The target is Protein SprT from Vibrio atlanticus.

Target sequence: MSYTPQQHRVNKKLGECLAIANQHFSREFPCPTVTYKLRGKAAGKAYLQLNEIKLNQVLFSENEDAFINEVVPHELAHLITHQVFGRVRPHGNEWKYVMEKVFNVPARTTHSLEITSVQGKTFEYRCDCTTYPLSIRRHNKVIRNQSTYRCQQCQQTLAFTGLQLS

Starting minibinder sequence: MTEAQRRSLQRVPDLKLAIVMTKEEIANVQRERREHVARYKRASKDPGVFDEDLEEMRLQIADLDEDLRKWARLLPRLKRELPRAIANHALQ

Here is the predicted structure of the unmutated complex.
């Protein structure tokens, strides 16, 4: 199994941050497992007892630099914080210390990601009774004749009005 | 105290904490899974819900099931290691 170029960047950044943490705390922290199956609006999640980081592949592909510079150290800091300090507040002073003093990354509790593609452009579709905003992914499927969508109430196939809503 | 003695002393409370936290994570994921299953059941009876939405809901539930399987493997290992760590501490 090979890594994509983007996944190699994650592995490289993770190794860099681990080396910094190892030197700072004079111990060798285990390398976490990284998976890319996180869904929804969250950029990442740290599973403390599994030493695992889950990353949102959609947000990663759209925000590669922010993931490398902010999300990877953010999630690793949760793992390091737990392994050094035990059970503490997730975004408390200990986590902030690891972010700011060990990784030299601003300690924000939310990622400063540009998530415009996940929130995305929406396009107005209608039937005889109402309108629906469809995501760009659904819109593209309709335009490419790969899918149709029906109104929940009247069962009519929704038609693009020509209007982009966002 | 030597570094090895210090690590040995810390092993027992570390395992106890890991067991407690793993049980908490399992409960949280089980609760989240129940919420997603309930949402999926309601959506599956709604003729206006798009098939893509139903598939995404199924994938979310499957991902939570994969997470639960990871903890189902971890928790028994932690529970087996605890008595071993206690015995090793008693030998120190």
């Amino acid at each position: 199994m090979s890594y994509t170029p983007q996944q190699h960047r994650v592995n490289k950044k993770l190794g860099e941050c681990l080396a910094i943490a190892n030197q700072h705390f004079s111990r060798e922290f285990p390398c976490p497992t990284v998976t890319y199956k996180l869904r929804g609006k969250a950029a990442g999640k740290a599973y403390l007892q599994l030493n695992e980081i889950k990353l949102n592949q959609v947000l990663f592909s759209e925000n590669e630099d922010a993931f490398i510079n902010e999300v990877v150290p953010h999630e690793l800091a949760h793992l390091i914080t737990h392994q050094v300090f035990g059970r503490v507040r997730p975004h408390g002073n200990e986590w902030k210390y690891v972010m700011e003093k060990v990784f030299n990354v601003p300690a924000r509790t939310t990622h400063s990601l540009e998530i415009t593609s996940v929130q995305g452009k929406t396009f107005e579709y209608r039937c005889d009774c109402t309108t629906y905003p469809l995501s760009i992914r659904r819109h593209n499927k309709v335009i490419r004749n790969q899918s149709t969508y029906r109104c929940q109430q009247c069962q009519q196939t929704l038609a693009f009005t020509g209007l982009q809503l966002s | 105290m030597t570094e090895a003695q210090r690590r040995s002393l810390q092993r027992v409370p570390d395992l106890k904490l890991a067991i407690v936290m793993t049980k908490e994570e399992i409960a949280n994921v089980q609760r989240e899974r129940r919420e997603h299953v309930a949402r999926y059941k309601r959506a599956s009876k709604d003729p206006g819900v798009f098939d893509e939405d139903l598939e995404e809901m199924r994938l979310q539930i499957a991902d939570l099931d994969e997470d639960l399987r990871k903890w189902a493997r971890l928790l028994p290992r932690l529970k087996r290691e605890l008595p071993r760590a206690i015995a090793n501490h008693a030998l120190q």

Nothing here is measured in an assay; all structures and effects on binding are computed predictions.

The first step introduces G48H and L59W into the starting binder, the initial template. G48, in the loop between the helices, has no steady target contact, and L59 in helix 2 only grazes target R39. Predicted affinity is sharply down, and both mutations are dropped. The variant cannot be placed reliably on the target. Lost glycine flexibility or the bulk of tryptophan could be responsible.

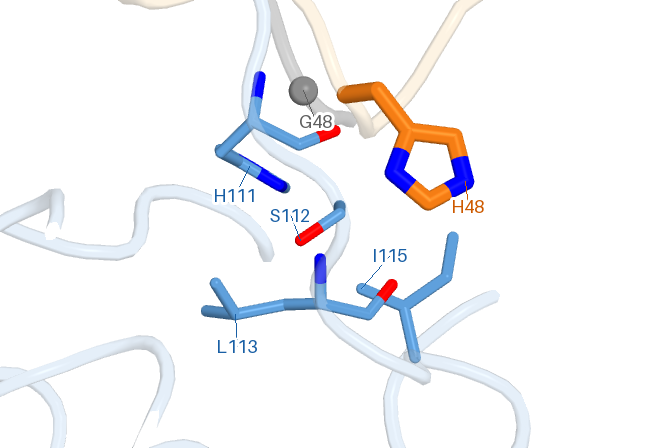
G48H, with the old binder laid onto the new pose, showing the old side chain in gray, the new one in orange and target H111, S112, L113 and I115 in blue. Here and below, any dashes link polar atoms that lie close in one sampled model; only those that persist from model to model count as bonds in the text.

The second step is E56F, at a helix 2 glutamate that lies against target R39 and forms a salt bridge with it. Modelled with the target, the variant appears a much weaker binder, and the template stands. No dependable binding geometry emerges. Phenylalanine could stack on arginine but cannot balance its charge, so the acid probably matters here.

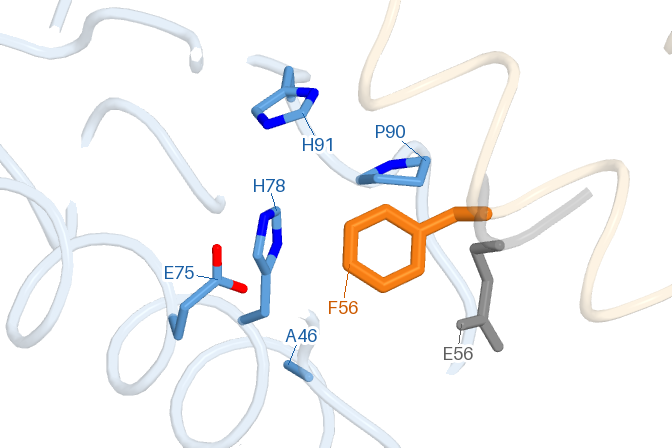
E56F, with the old binder overlaid on the new pose, near target E75, H78 and H91.

In the third step the binder is changed by D46Q, at a loop residue with no persistent target contact. What follows for predicted binding is impairment, and the mutation is discarded. Q46 also stays clear of the target, while binder W71 loses its packing against target Y47. The local contacts do not explain the result.

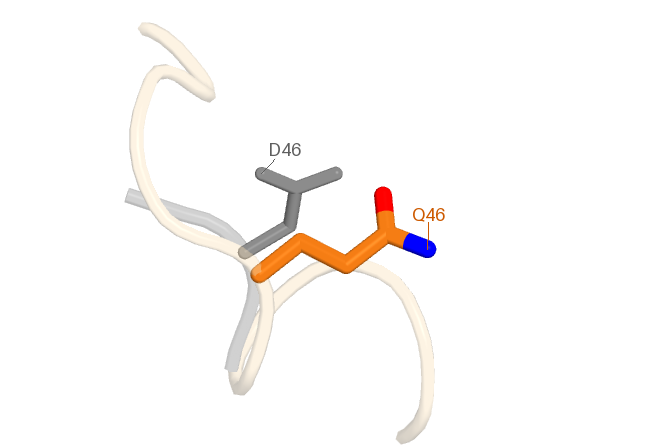
D46Q, with the old binder overlaid on the new pose and no target residue close enough to draw.

The fourth step combines D46V, F50L and Q60E. In the binder loop, D46 has no steady partner and F50 rests on target L134, Y149 and L158; Q60 in helix 2 brushes target R39. Computed affinity is down, so the template is retained. The complex is too uncertain to assign contacts. Leucine may cover the hydrophobic patch less well, but the three effects cannot be separated.

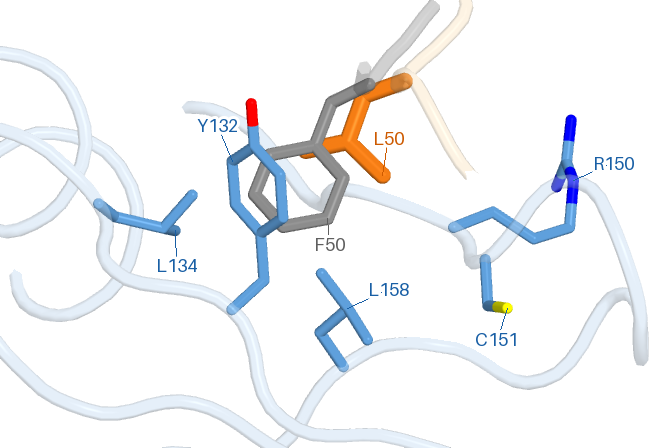
F50L, with the old binder overlaid on the new pose, near target Y132, L134 and L158.

The fifth step pairs L17Y, at a helix 1 leucine lying against target R87, with Q60W, at the glutamine that skims target R39. The modelled variant seems a weaker binder and is set aside. Y17 contacts target H82 and R87, and W60 meets target R39. However, binder M21 leaves target H82, binder E24 loses its salt bridge to target R87, and binder D67 loses its hydrogen bond to target Y47. The larger rings may gain contact by displacing better interactions.

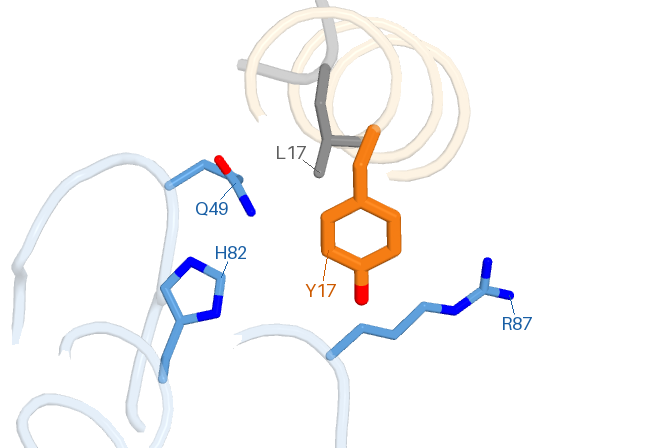
L17Y beside target Q49, H82 and R87.

The sixth step changes the binder by T22S, at a helix 1 position in marginal contact with target Q49. A large enhancement of predicted binding follows, and this variant becomes the template. S22 itself still only grazes that glutamine, but binder E25 now packs against it and hydrogen bonds to its backbone, and binder V29 reaches target Y47. Removing the threonine methyl group plausibly lets helix 1 settle more closely on this surface.

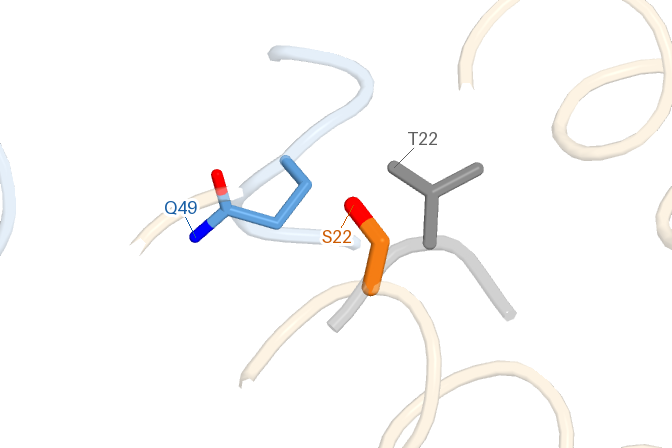
T22S beside target Q49.

The seventh step introduces A18Y and D53Y. A18 in helix 1 lightly touches target Q49, and D53 in helix 2 forms a salt bridge with target R138. Predicted affinity falls steeply, and neither mutation is kept. No trustworthy arrangement of the complex is found. Tyrosine removes a complementary charge at position 53 and may crowd position 18, and either change could account for the loss.

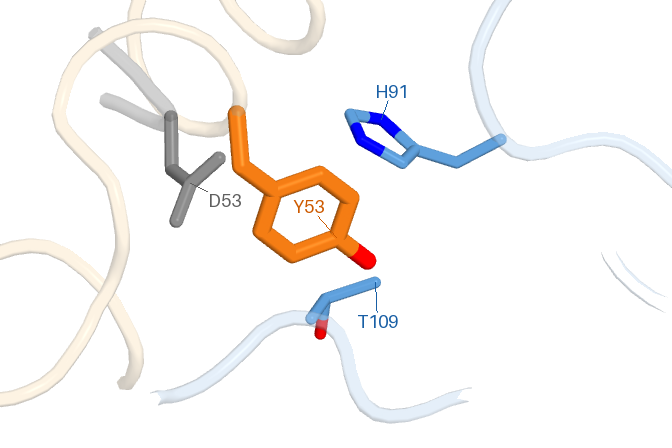
D53Y, with the old binder overlaid on the new pose, near target H91 and T109.

The eighth step combines R31A, E35R and D63W. R31 and E35 in helix 1 have no steady target contacts, whereas D63 in helix 2 touches target K37 and pairs with the charge of target R39. In the modelled complex the variant looks a far weaker binder, leaving the template unchanged. W63 lies against both basic residues, and binder M21 and W71 gain contacts with target L48 and Q49, respectively. Binder E56 switches its salt bridge from target R39 to R137, and the binder's recently acquired E25 hydrogen bond and V29 packing disappear. This suggests an unfavorable shift of the binder, attributable to no single mutation.

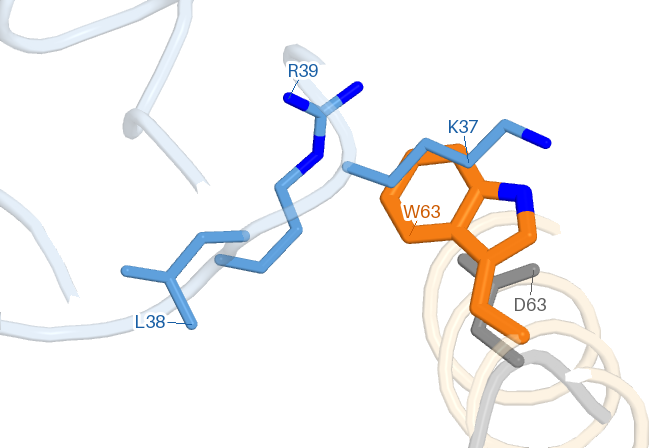
D63W beside target K37, L38 and R39.

In the ninth step helix 2 is changed by Q60E, D63W and W71Y. Q60 rests on target R39, D63 engages target K37 and R39, and W71 covers target Y47 and L50. The predicted consequence is severe impairment of binding, and the set is rejected. Placement of the variant is unreliable, so its contacts cannot show which change is costly.

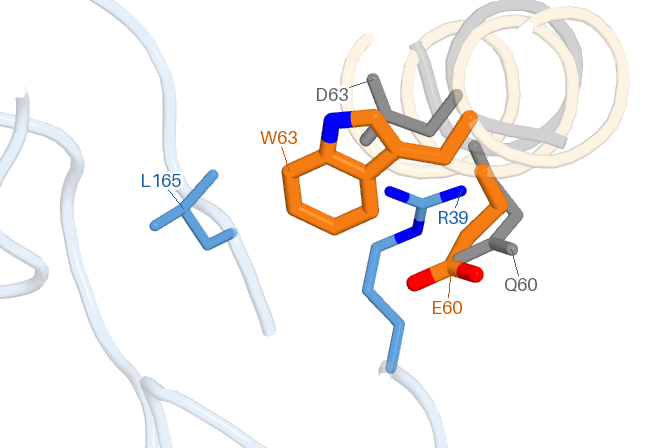
D63W and Q60E, with the old binder overlaid on the new pose, near target R39 and L165.

The tenth step pairs R58K with W71F, both in helix 2. R58 makes no lasting target contact, and W71 sits against target Y47 and L50. Computed affinity is up, and both mutations enter the template. K58 remains without a partner, and F71 preserves both contacts of the tryptophan. Binder E25 gains packing against target Y47 and L48 and a hydrogen bond to the latter's backbone. A smaller ring may fill the same hydrophobic site while leaving more room for helix 1.

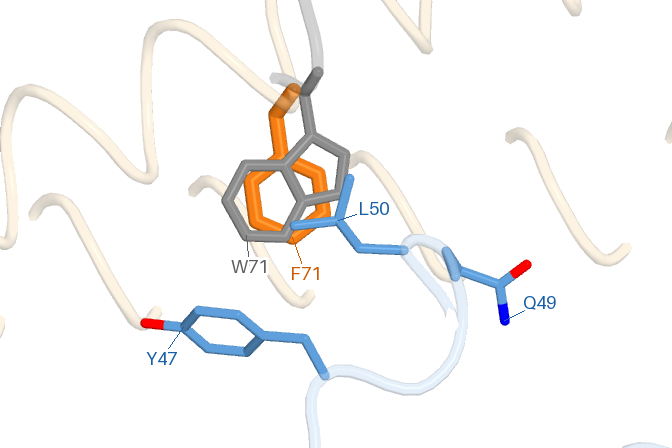
W71F beside target Y47, Q49 and L50.

The eleventh step is Q60E alone, at the glutamine resting on target R39. Modelled in complex, the variant is seemingly no different as a binder, and the template keeps Q60. E60 still packs against the arginine, while binder D63 moves its salt bridge from target R39 to K54. Binder V49 gains a backbone hydrogen bond to target Q152, and binder E52 loses packing with target Y149. The extra charge appears to redistribute interactions without net benefit.

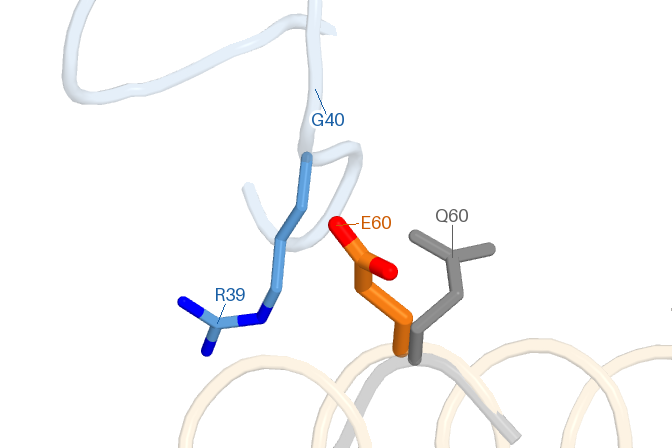
Q60E beside target R39 and G40.

The twelfth step changes the binder by Q60E, D63W and F71Y. Q60 contacts target R39, D63 contacts target K37 and R39, and F71 contacts target Y47 and L50. What follows is a large impairment of predicted binding, and the template stands. The variant has no well-defined position on the target. Since Q60E alone is about neutral, the cost probably involves the bulk at 63, the hydroxyl at 71 or the combination of changes.

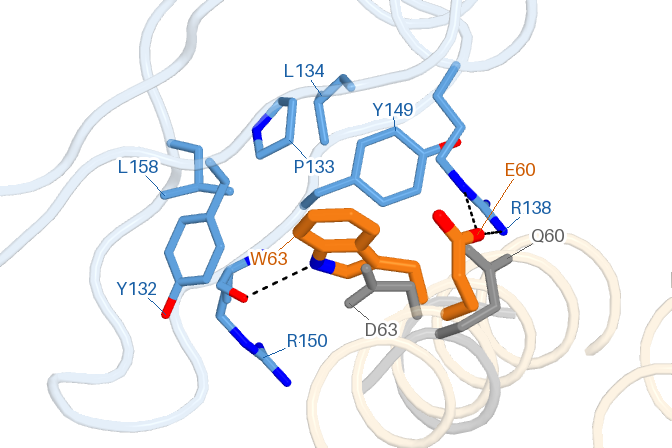
D63W and Q60E, with the old binder overlaid on the new pose, near target Y132, L134, R138 and Y149.

The thirteenth step is A18G, at the helix 1 alanine that grazes target Q49. Predicted affinity is essentially flat, and alanine stays. G18 remains in marginal contact. Binder L17 gains target H82, and binder E3 meets target R27, although binder R6 also comes near that like charge. Binder E25 loses its hydrogen bonds to the backbone of target L48 and Q49. These gains and losses may roughly cancel.

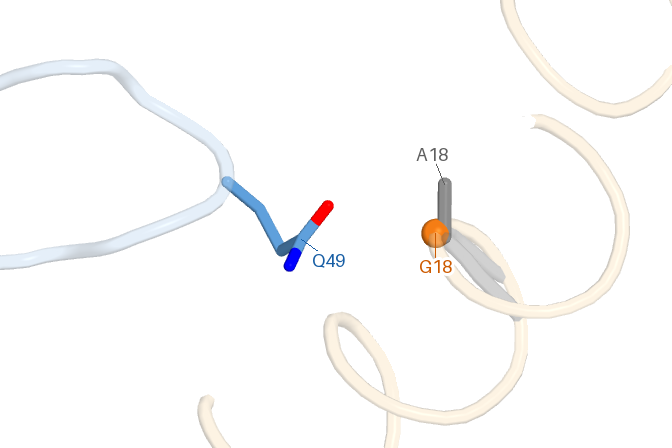
A18G beside target Q49.

The fourteenth step, F71W, restores tryptophan where phenylalanine lies against target Y47 and L50. The modelled variant appears a weaker binder, so F71 is retained. W71 touches the same two residues, and the binder loop gains contacts with target Q152 and Q153. However, binder M21 leaves target R87, and binder E25 loses its packing with target Y47 and its hydrogen bond to target L48. With K58 held constant, this reversal isolates a preference for phenylalanine, probably because the larger ring hinders the seating of helix 1.

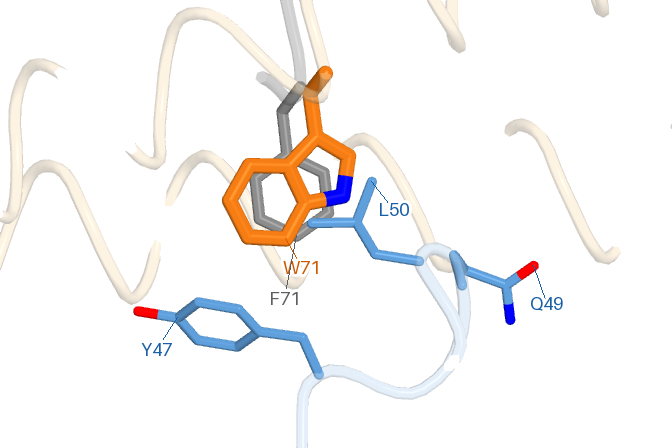
F71W beside target Y47, Q49 and L50.

In the fifteenth step the binder is changed by P13Q, E35R and D63W. P13 and E35 in helix 1 have no steady target partners, while D63 touches target K37 and forms a salt bridge with target R39. Slight enhancement of predicted binding follows, and all three join the template. W63 spreads across target K37, L38 and R39, although binder L59 leaves target R39 and binder F71 leaves target Y47. Packing the ring against long basic side chains may offset the lost salt bridge, and replacing proline may steady the helix. E35R and D63W also occur in the unfavorable eighth step, so the accompanying mutation or the template seems to matter.

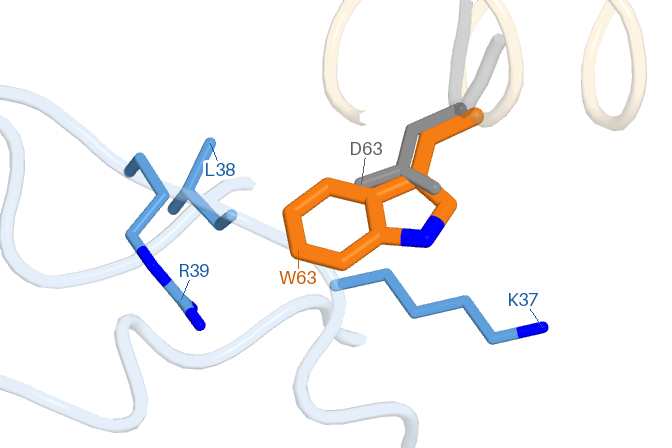
D63W with target K37, L38 and R39.

The sixteenth step is F50Q, at the loop phenylalanine now resting on target Y132, L134 and L158. Computed affinity edges up, and the variant becomes the template. Q50 exchanges that hydrophobic packing for a hydrogen bond to the backbone of target R150. Binder M21 and E25 lose packing with target R87 and L48, respectively, and binder E52 loses a hydrogen bond to target Y149. A directional polar contact may suit the loop, although the contacts only partly explain the gain.

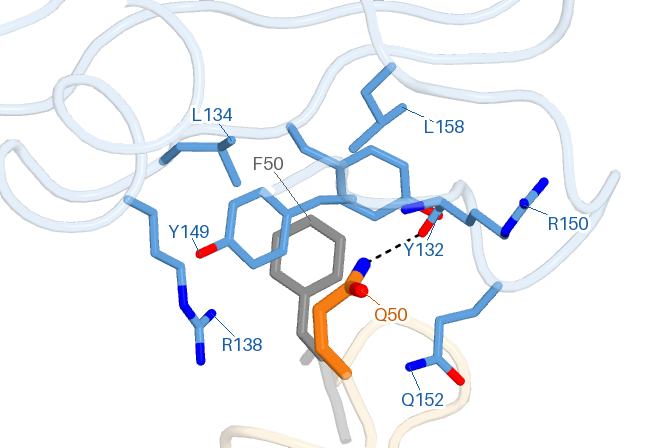
F50Q beside target Y132, L134, R150 and L158.

The seventeenth step is E3P, near the start of helix 1, where the glutamate has no regular target contact. Modelled with the target, the variant seems to bind about equally well and is not adopted. P3 also lacks a partner. Binder E25 gains a salt bridge to target K45, and binder Q50 adds contacts with target Y132 and Q152, without evident benefit. Proline is probably tolerated because the first turn of a helix does not need its backbone amides as hydrogen bond donors.

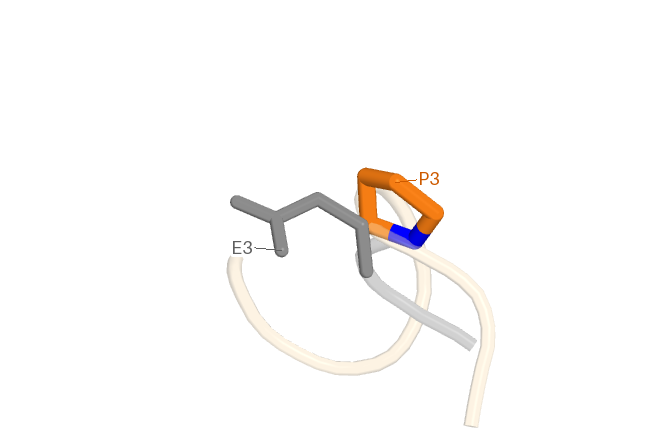
E3P, with no target residue close enough to draw.

The eighteenth step changes the binder by M21Y and W63Q. M21 in helix 1 fits against target Q49 and H82, and W63 covers target K37, L38 and R39. The predicted result is heavy impairment of binding, and both are dropped. No credible complex is obtained. A rigid tyrosine may not fit where flexible methionine does, and glutamine at 63 offers neither the charge of aspartate nor the surface of tryptophan, but their shares are unresolved.

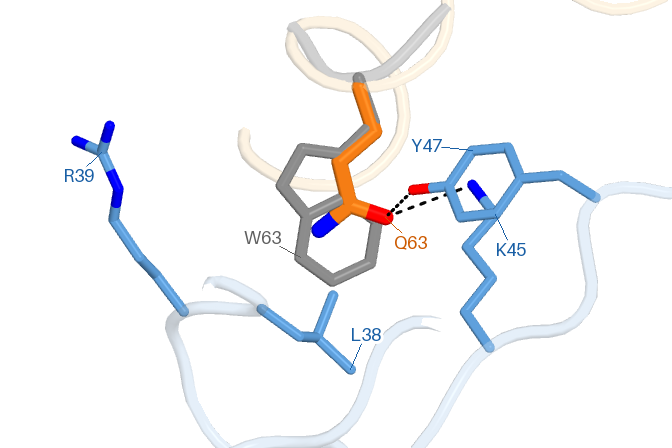
W63Q, with the old binder overlaid on the new pose, near target L38, R39, K45 and Y47.

The nineteenth step is L17Y alone, at the leucine lying against target G86 and R87. Predicted affinity is down, and the template keeps leucine. Y17 only brushes target R87, and binder L74 loses target L50. Binder M21, E25 and P47 gain contacts with target R87, L48 and Q152, respectively, which apparently do not compensate. Consistent with the fifth step, the longer aromatic side chain seems to fit this site less well.

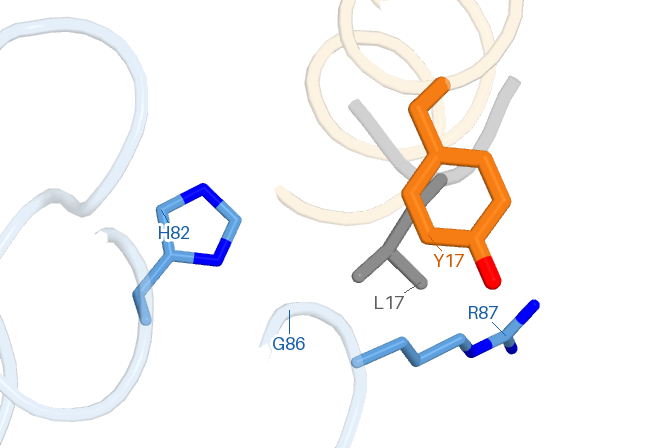
L17Y beside target H82, G86 and R87.

The best design is the template from the sixteenth step, carrying P13Q, T22S, E35R, F50Q, R58K, D63W and W71F. It is predicted to bind far better than the starting binder, through a confidently modelled interface.

Final sequence: MTEAQRRSLQRVQDLKLAIVMSKEEIANVQRERRRHVARYKRASKDPGVQDEDLEEMKLQIAWLDEDLRKFARLLPRLKRELPRAIANHALQ

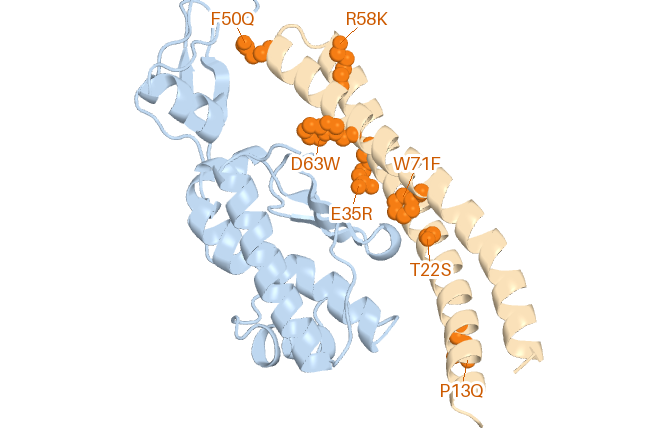
The final complex, with the target in pale blue, the binder in pale orange and side chains that differ from the start as orange spheres.

The predictions favor a binder that meets this largely basic surface with well-placed acids. On helix 2, binder E52 pairs with target R137 and R138, D53 with target R138, E56 with target R39 and E66 with target K37. Binder D67 pairs with target K54 and hydrogen bonds to target Y47; it also lies near the like charge of target E52, which binder K70 engages. On helix 1, E24 pairs with target R87 and E32 with target K45. An additional acid at binder position 60 brings no predicted gain.

Around target Y47, Q49 and L50, the predictions favor moderately sized hydrophobic side chains, supplied by binder M21, V29, F71 and L74, with binder L17 against target G86 and R87. The clearest single preferences in the binder are for smaller residues, serine over threonine at 22 and phenylalanine over tryptophan at 71, both apparently letting helix 1 fit more closely. Glutamine at 50, reaching the target backbone, is slightly preferred to phenylalanine, while tryptophan at 63 is favorable in only one of the combinations tried. The predictions argue against E56F, L17Y and D46Q individually and, less certainly because they occur only alongside other mutations, against tyrosine at binder positions 18, 21, 53 and 71.